# Reading a nanobody interface on a DUF3168 protein

An arginine on the target, a DUF3168 domain-containing protein, meets both the framework and CDR3 of the starting nanobody. The site around it consists of helical surfaces and a short loop. Every structure here is computed, and each shift in binding is a prediction, not a measurement.

Target sequence: MDPQQEIFTELRARLLRLFPNSVYDGALPDASTPYPFLYLGESTADDDANKSAVFGEVTQSVHVWMADVKKRGTLSSMMLDVKKVARAINRTKNFQWQVSGIHQTILPDKTTKTPLLHGVVEMTFSFS

Starting nanobody: EVQLVESGGGLVQAGGSLRLSCVASGITVSTSLLAWYRQPPGNERDWVATIVLSFTLYADSVKGRFTVSRDNAKNTLYLQMNSLEPEDTATYYCWDLKSDIWGQGTLVTVSS

Structure prediction before any mutation:
């Protein structure tokens, strides 16, 4: 079983259970999509093995877009929600998980006519 | 041990109101990520509302009629349901993200 796929699927499922109409992956949603929304972005995986077990880390990003630049506190709170979701995942079908690191960034997004706030939560999940 | 107990369901006429309670133990409702779902007879569970740290979200079918709130002193999540319609008939469940625990559910029947 692929640990990268297992943690992606579980993270997506939990986020969708909280935000059923606001979680995307693959292609970014179209311009009419209501803000805020979440997007599961880049993922990388590294594993190692000994004679008894496979273990390693998966890094998965979650992006949050917010339409109102005055709502930095709301964005920060939503990024905390994402971190709580990630930390709640302790096991999937074939692996046990622990969040071993989080890197977060808040950026202005100037790719649209109306400025957006863009949060990135990059979470590293250790598996065994 | 985490436990969620829903109550407040019952039979109500269309246009009426009910308030459901989800009493929690083993978690702190004020800082928890929580959701209400409902399961109509013979159907799958449908999302109703979510309360997170930053805001509350509602399904389009209940927006404007239902309100989620927390009572931190009683460690309880509420769902206030107004202008009830027969289509709101379902067993209502609360769900806690961290524990991944569902309550036992409380039945709401809306008669026409």
């Amino acid at each position: 079983m692929d640990p990268q796929q297992e943690i992606f699927t579980e993270l997506r499922a939990r986020l969708l259970r909280l935000f059923p109409n606001s979680v995307y992956d693959g292609a970014l949603p179209d311009a009419s999509t209501p803000y805020p929304f979440l997007y599961l972005g880049e993922s990388t995986a590294d594993d190692d093995a000994n004679k008894s077990a496979v273990f390693g880390e998966v890094t998965q990003s979650v992006h949050v877009w917010m339409a109102d630049v005055k709502k930095r506190g709301t964005l920060s709170s939503m990024m905390l929600d994402v971190k709580k979701v990630a930390r709640a995942i302790n096991r999937t079908k074939n692996f046990q998980w622990q969040v071993s690191g989080i890197h977060q960034t808040i950026l202005p997004d100037k790719t649209t006519k109306t400025p957006l706030l863009h949060g990135v939560v990059e979470m590293t999940f250790s598996f065994s | 041990e985490v436990q969620l107990v829903e109550s407040g369901g019952g039979l109500v006429q269309a246009g009426g109101s009910l308030r459901l309670s989800c009493v929690a133990s083993g978690i702190t409702v004020s800082t928890s990520l929580l959701a209400w779902y409902r399961q109509p007879p013979g159907n799958e569970r449908d999302w109703v509302a979510t309360i997170v740290l930053s805001f509350t979200l509602y399904a389009d079918s209940v927006k404007g009629r239902f309100t989620v709130s927390r009572d931190n002193a009683k460690n309880t999540l509420y769902l206030q349901m107004n202008s009830l319609e027969p289509e709101d008939t379902a067993t209502y469940y609360c769900w806690d993200l961290k524990s991944d625990i569902w309550g036992q559910g409380t039945l709401v029947t809306v008669s026409s």

Residues are numbered sequentially along each chain, not by an antibody scheme. The arginine is target Arg17, which touches binder Tyr37, Trp95, Asp100 and Trp102. Beside it lie the target's hydrophobic Leu18 and Phe19, while a separate helix presents Asp81 and Lys84. All changes are made in the binder, and each design is compared with the working design, the best one up to that point.

## CDR2 and CDR3 against the helices

Binder Ser54 packs against target Ser77 and hydrogen-bonds to Asp81. Binder Leu97 lies against target Arg14, Leu18 and Val85, with a backbone hydrogen bond to Arg14. What do S54Y and L97W do together?

Prediction: Affinity drops sharply, and the complex cannot be modelled with confidence. Both replacements are bulky and may crowd the helices, but neither can be blamed individually.

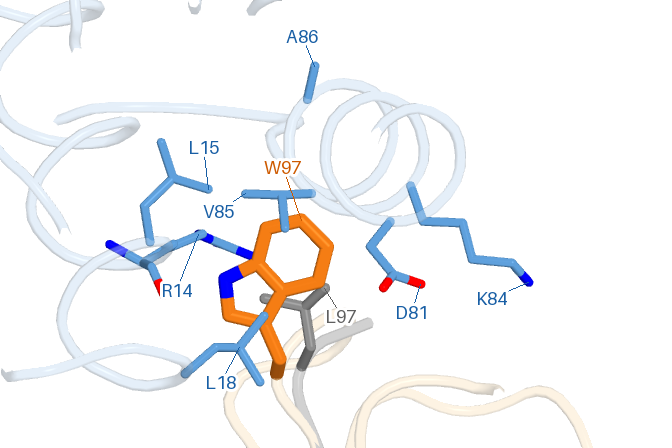
L97W is laid onto the earlier design's pose near target Arg14, Leu18 and Val85, with the old side chain gray, the new one orange and target residues blue. The close-ups each come from a single predicted structure, whose polar contacts are dashed; the description keeps to bonds found in a majority of the models.

Binder Lys98, in CDR3, only grazes target Arg14 and Ala88. How does K98M fare?

Prediction: There is a large predicted loss, and no reliable binding arrangement emerges. Methionine removes a charge, but lysine's faint contacts do not explain so strong an effect.

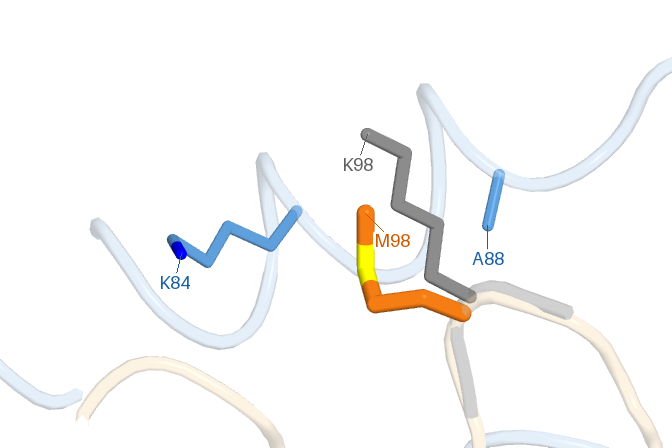
K98M is shown with target Lys84 and Ala88.

What happens when binder Ser54, next to target Ser77 and hydrogen-bonded to Asp81, undergoes S54D?

Prediction: Affinity is much lower, with the nanobody's placement uncertain. Serine can donate a hydrogen bond to a carboxylate, whereas aspartate probably repels target Asp81. The starting nanobody remains the working design.

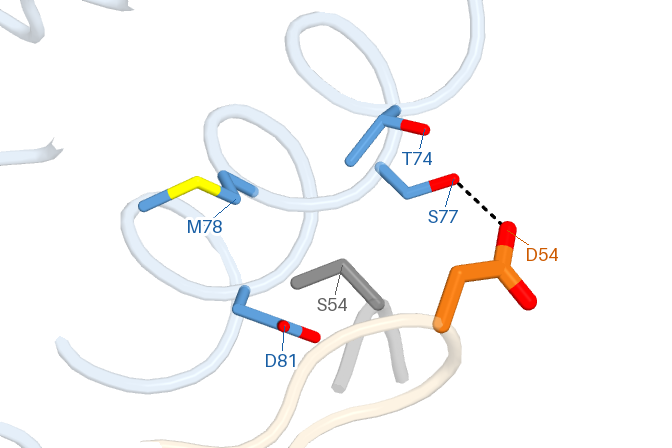
S54D is shown with target Ser77, Met78 and Asp81.

## Around target Leu18 and Phe19

Binder Val52, in CDR2, rests against target Phe19 and Asp81. What is the effect of V52L?

Prediction: Affinity increases, and V52L enters the working design. Leucine keeps the same partners, although binder Leu53 stops packing against target Asp81 and binder Phe55 leaves target Phe19. The longer hydrophobic side chain may fill this space better in its present surroundings.

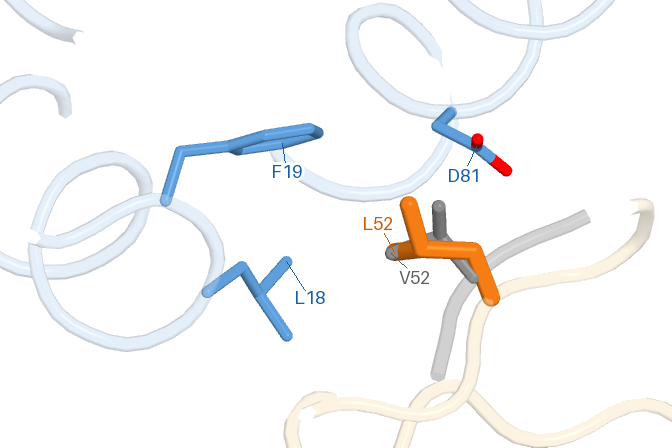
V52L is shown with target Leu18, Phe19 and Asp81.

Binder Thr50 packs against target Leu18 and hydrogen-bonds to its backbone. What follows from T50V?

Prediction: A steep fall in predicted affinity, with no dependable model of the complex. Valine has nearly the shape of threonine but carries a methyl in place of the hydroxyl, so the loss of that hydrogen bond is the likely cause.

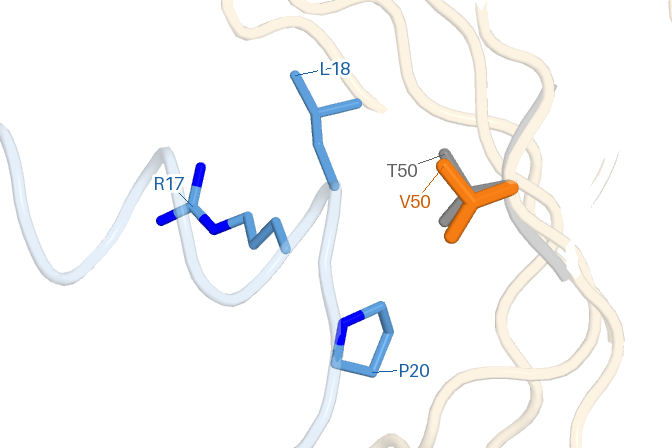
T50V is shown with target Arg17, Leu18 and Pro20.

Binder Leu52 now sits against target Phe19 and Asp81. How does L52H compare?

Prediction: The predicted loss is large, and the binding geometry is unresolved. A flat, polar ring probably fits beside target Phe19 less well than the branched hydrocarbon of valine or leucine.

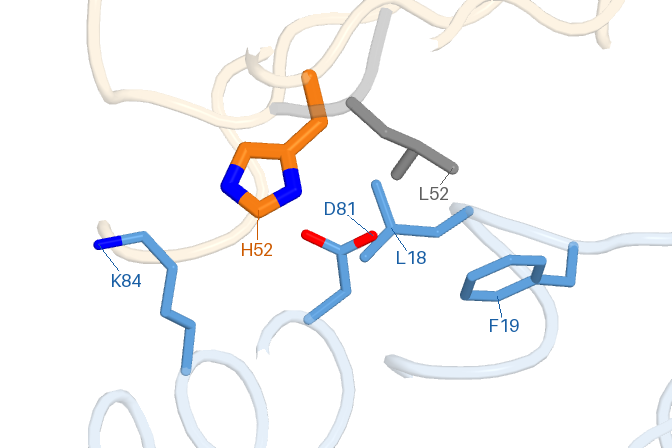
L52H is laid onto the earlier design's pose near target Leu18, Phe19 and Asp81.

Binder Leu97 contacts target Arg14, Leu18, Val85 and Ala88, and its backbone hydrogen-bonds to Arg14. What does L97F do?

Prediction: Affinity decreases greatly, and no trustworthy pose is found. Phenylalanine is hydrophobic too, so its size or rigidity is the likelier problem. The earlier design with tryptophan here is consistent with limited room.

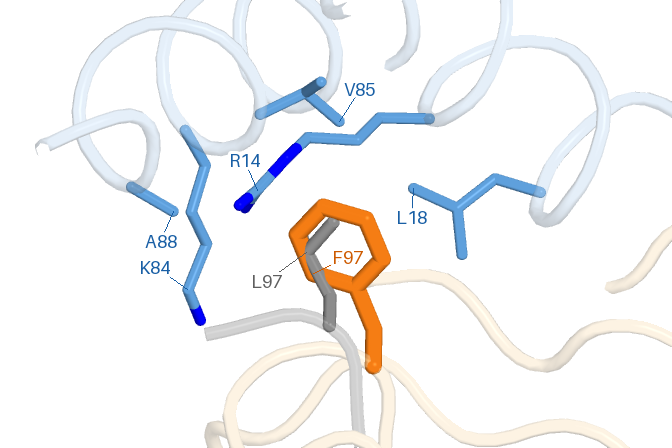
L97F is shown with target Arg14, Leu18, Val85 and Ala88.

Binder Ala35 makes only slight contact with target Arg17. What comes of A35W?

Prediction: Affinity is far lower, and the model gives no firm placement. A light contact need not mean free space, and tryptophan may displace neighbours such as binder Tyr37 and Trp95. The working design still carries only V52L.

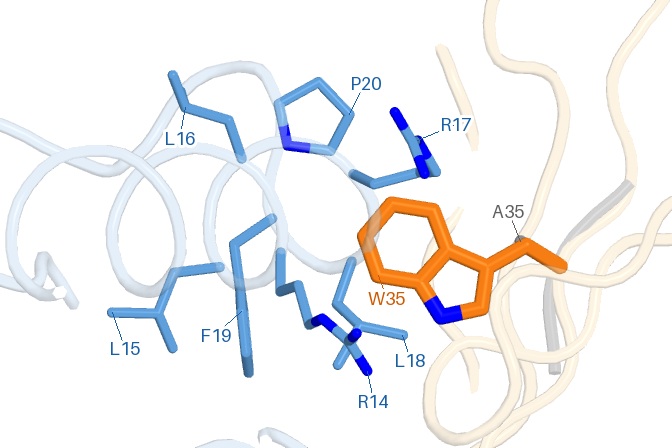
A35W is laid onto the earlier design's pose near target Arg17, Leu18 and Phe19.

## CDR1 and CDR2 along the Asp81 helix

In the working design, binder Thr31 just brushes target Lys84. What is the result of T31D?

Prediction: A predicted gain, and T31D is carried forward. Asp31 makes a backbone hydrogen bond to target Lys84, and binder Asp100 gains a salt bridge with target Arg14. Since backbone bonding does not require aspartate, the benefit may come from a small adjustment of the whole interface.

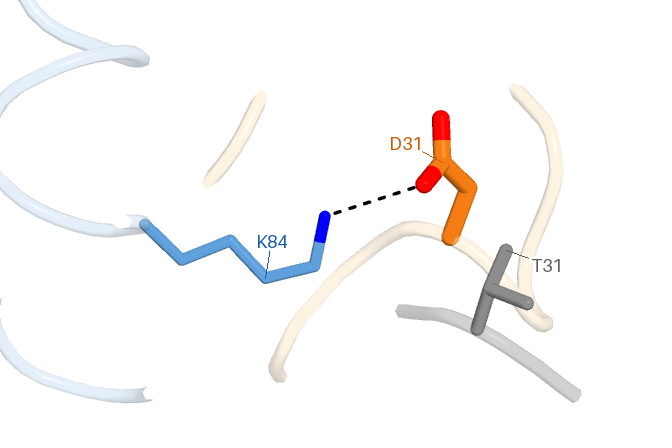
T31D is shown with target Lys84.

Binder Phe55 packs against target Met78. How does the design respond to F55G?

Prediction: Affinity is higher, so F55G joins the working design. Gly55 has no lasting contact with the target, but binder Leu52 now reaches target Leu18 and binder Leu53 regains target Asp81. Binder Ser54 trades a hydrogen bond to target Ser77 for packing against it. Losing the ring and gaining backbone freedom may let CDR2 settle closer.

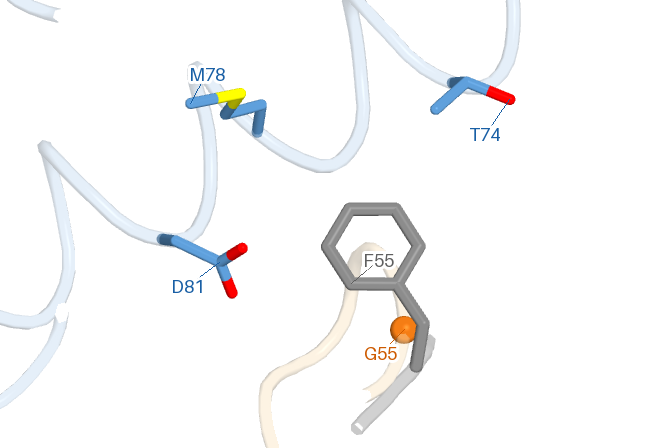
F55G is shown with target Thr74, Met78 and Asp81.

Binder Leu34 scarcely meets target Leu18, while binder Leu52 packs against target Leu18, Phe19 and Asp81. What do L34F and L52V do together?

Prediction: Affinity increases, and both changes are kept. Phe34 remains marginal to the interface, Val52 holds leucine's partners, and binder Leu97 loses its packing against target Leu18. These contacts do not explain the gain, and neither change can take the credit alone. The earlier advantage of leucine at 52 may depend on its neighbours.

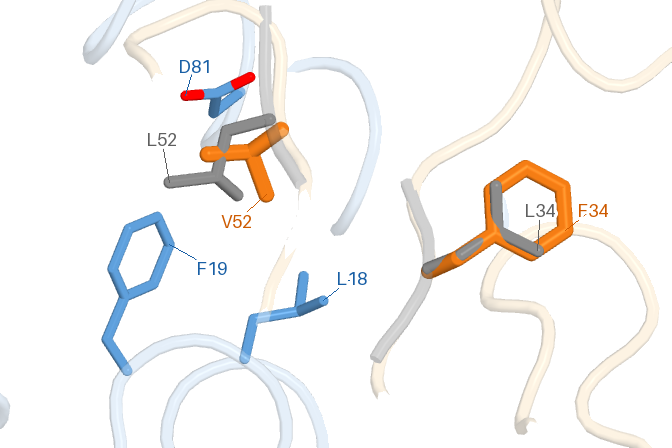
L52V and L34F are shown with target Leu18, Phe19 and Asp81.

## Across the three binding loops

Binder Leu97 touches target Arg14, Lys84, Val85 and Ala88, keeping its backbone bond to Arg14. Binder Lys98 skims target Ala88. What is the outcome of L97D with K98E?

Prediction: Affinity is about the same, and the working design stands. Asp97 keeps the backbone bond, forms a salt bridge with target Arg14 and packs against Leu18 and Val85, while Glu98 stays at the edge of target Ala88. The charge pair may offset the loss of leucine's hydrophobic surface.

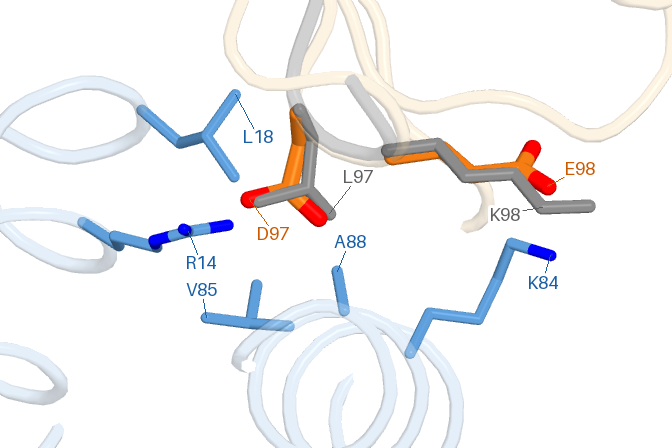
L97D and K98E are shown with target Arg14, Leu18, Lys84, Val85 and Ala88.

Binder Thr50 hydrogen-bonds to the backbone of target Leu18. Binder Leu53 lies across target Leu80, Asp81 and Lys84, with a backbone bond to Asp81. How do T50Y and L53D fare?

Prediction: Affinity falls a long way, leaving no credible pose. Tyrosine is probably too long to reproduce threonine's bond, and aspartate brings negative charge near target Asp81. Either or both could be responsible.

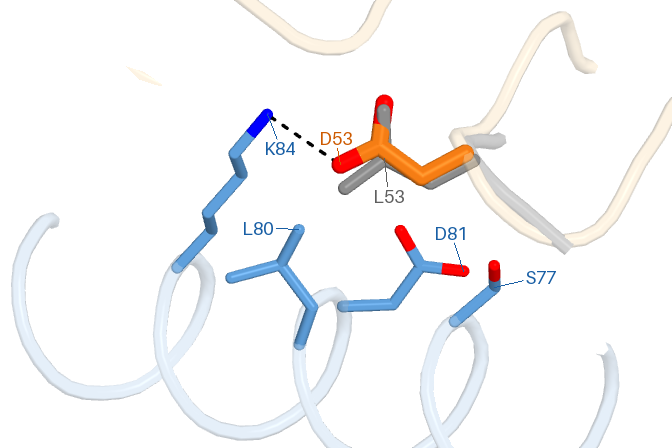
L53D is shown with target Leu80, Asp81 and Lys84.

With binder Thr50 packed against and bonded to target Leu18, and binder Lys98 grazing target Ala88, what do T50W and K98I bring?

Prediction: A large predicted loss. Trp50 packs against target Leu18 without the hydrogen bond, and Ile98 meets target Lys84. Binder Leu33 loses target Leu18 and Asp81, binder Tyr37 shifts its hydrogen bond off the backbone of target Arg17 to another part of that residue, and binder Leu57 gains target Pro20. The ring may push the interface out of register, but Ile98 is also suspect, given the result with methionine.

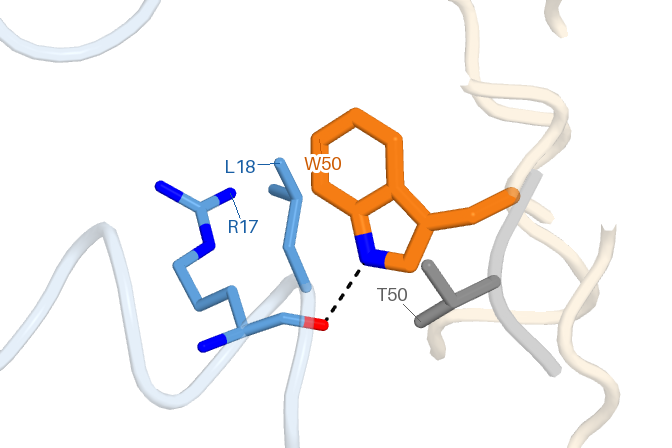
T50W is shown with target Arg17 and Leu18.

Binder Leu33 packs against target Leu18, Asp81 and Lys84, and binder Leu57 against target Phe19. What follows from L33S with L57D?

Prediction: Affinity hardly moves, and neither change is adopted. Ser33 only skims leucine's former partners and Asp57 makes no stable contact, while binder Leu97 regains target Leu18. That packing may compensate, or the two replaced leucines may contribute less than their contacts suggest.

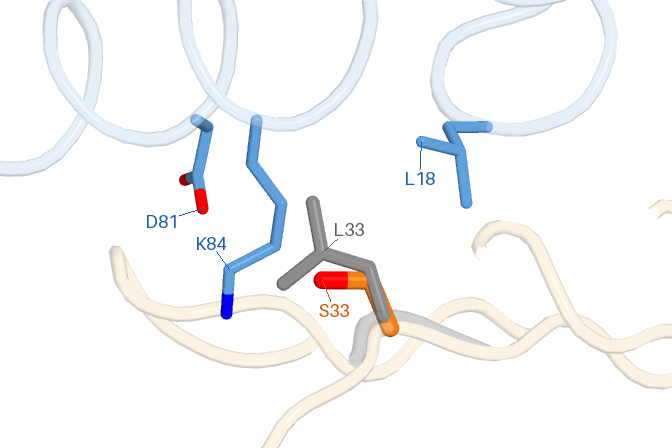
L33S is shown with target Leu18, Asp81 and Lys84.

## Side chains near target Lys84 and Phe19

Binder Asp31 makes a backbone hydrogen bond to target Lys84. What does D31T do?

Prediction: Affinity is essentially unchanged, and Asp31 stays in the working design. Threonine makes the same backbone bond, which suggests that aspartate's earlier advantage depended on the surrounding sequence more than on its charge.

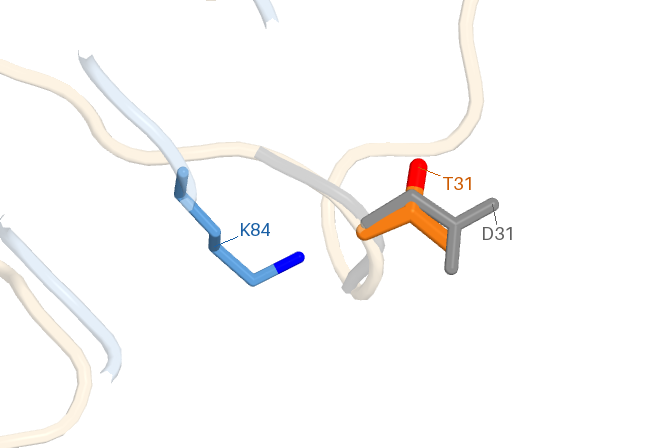
D31T is shown with target Lys84.

Binder Lys98 lightly touches target Ala88. How does K98E perform alone?

Prediction: There is no clear gain or loss, so Lys98 is retained. Glu98 forms a salt bridge with target Lys84, but such pairs can be worth little when exposed to water. That either charge serves here, while methionine does not, hints at a preference for a polar side chain.

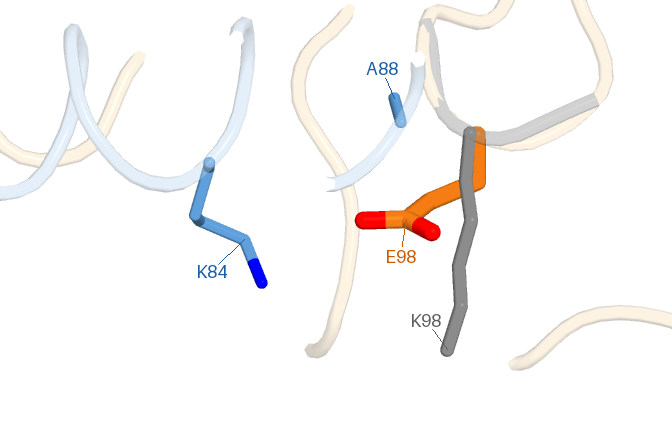
K98E is shown with target Lys84 and Ala88.

Binder Leu57 rests against target Phe19. What is the effect of L57D by itself?

Prediction: Affinity stays level, and the working design is unaltered. Asp57 has no persistent contact with the target, so leucine's packing here appears dispensable.

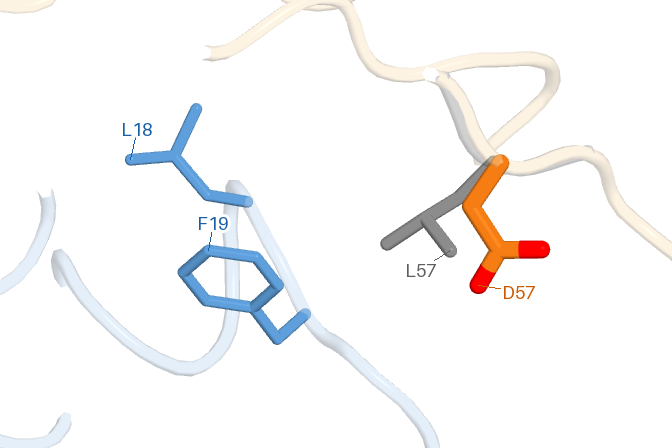
L57D is shown with target Leu18 and Phe19.

## The whole interface

The best design overall carries T31D, L34F and F55G, with position 52 back at valine. Its predicted affinity is much higher than that of the starting nanobody, and its interface is modelled with confidence.

Best design: EVQLVESGGGLVQAGGSLRLSCVASGITVSDSLFAWYRQPPGNERDWVATIVLSGTLYADSVKGRFTVSRDNAKNTLYLQMNSLEPEDTATYYCWDLKSDIWGQGTLVTVSS

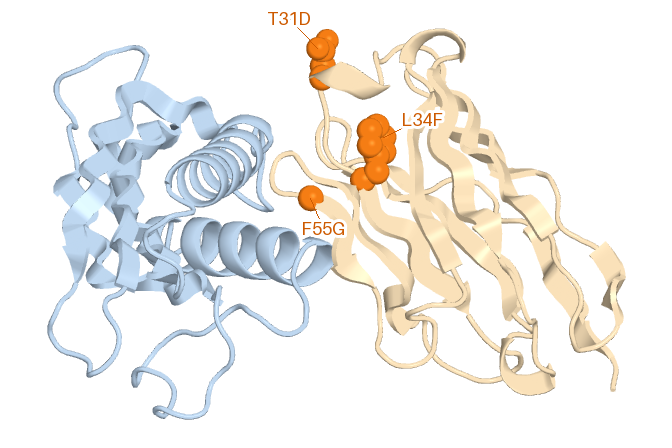
The final complex is shown with the target pale blue, the binder pale orange and the side chains that differ from the start as orange spheres.

The predictions favor an interface built around target Arg17, Leu18 and Asp81. Binder Tyr37, Trp95 and Trp102 surround target Arg17, and binder Asp100 forms salt bridges with it and Arg14, despite lying near the like-charged target Glu10. These binder residues are never varied, so their importance is inferred from contacts alone.

In CDR2, the predictions favor threonine at 50 for its hydrogen bond to the backbone of target Leu18, valine or leucine at 52 beside target Phe19, and a small hydrogen-bond donor, serine, at 54 facing target Asp81. Leucine at 53 covers the same helix, and glycine is preferred to phenylalanine at 55. In CDR3, position 97 accepts leucine or, alongside Glu98, aspartate, both keeping the backbone bond to target Arg14. Positions 31, 33 and 57 tolerate the small or polar substitutes tried in the best design.

The predictions argue against removing the hydroxyl at binder position 50, placing rings at 35, 52 or 97, putting negative charge next to target Asp81, and replacing Lys98 with a hydrophobic residue. They favor close fit and well-placed hydrogen bonds over added bulk or extra salt bridges.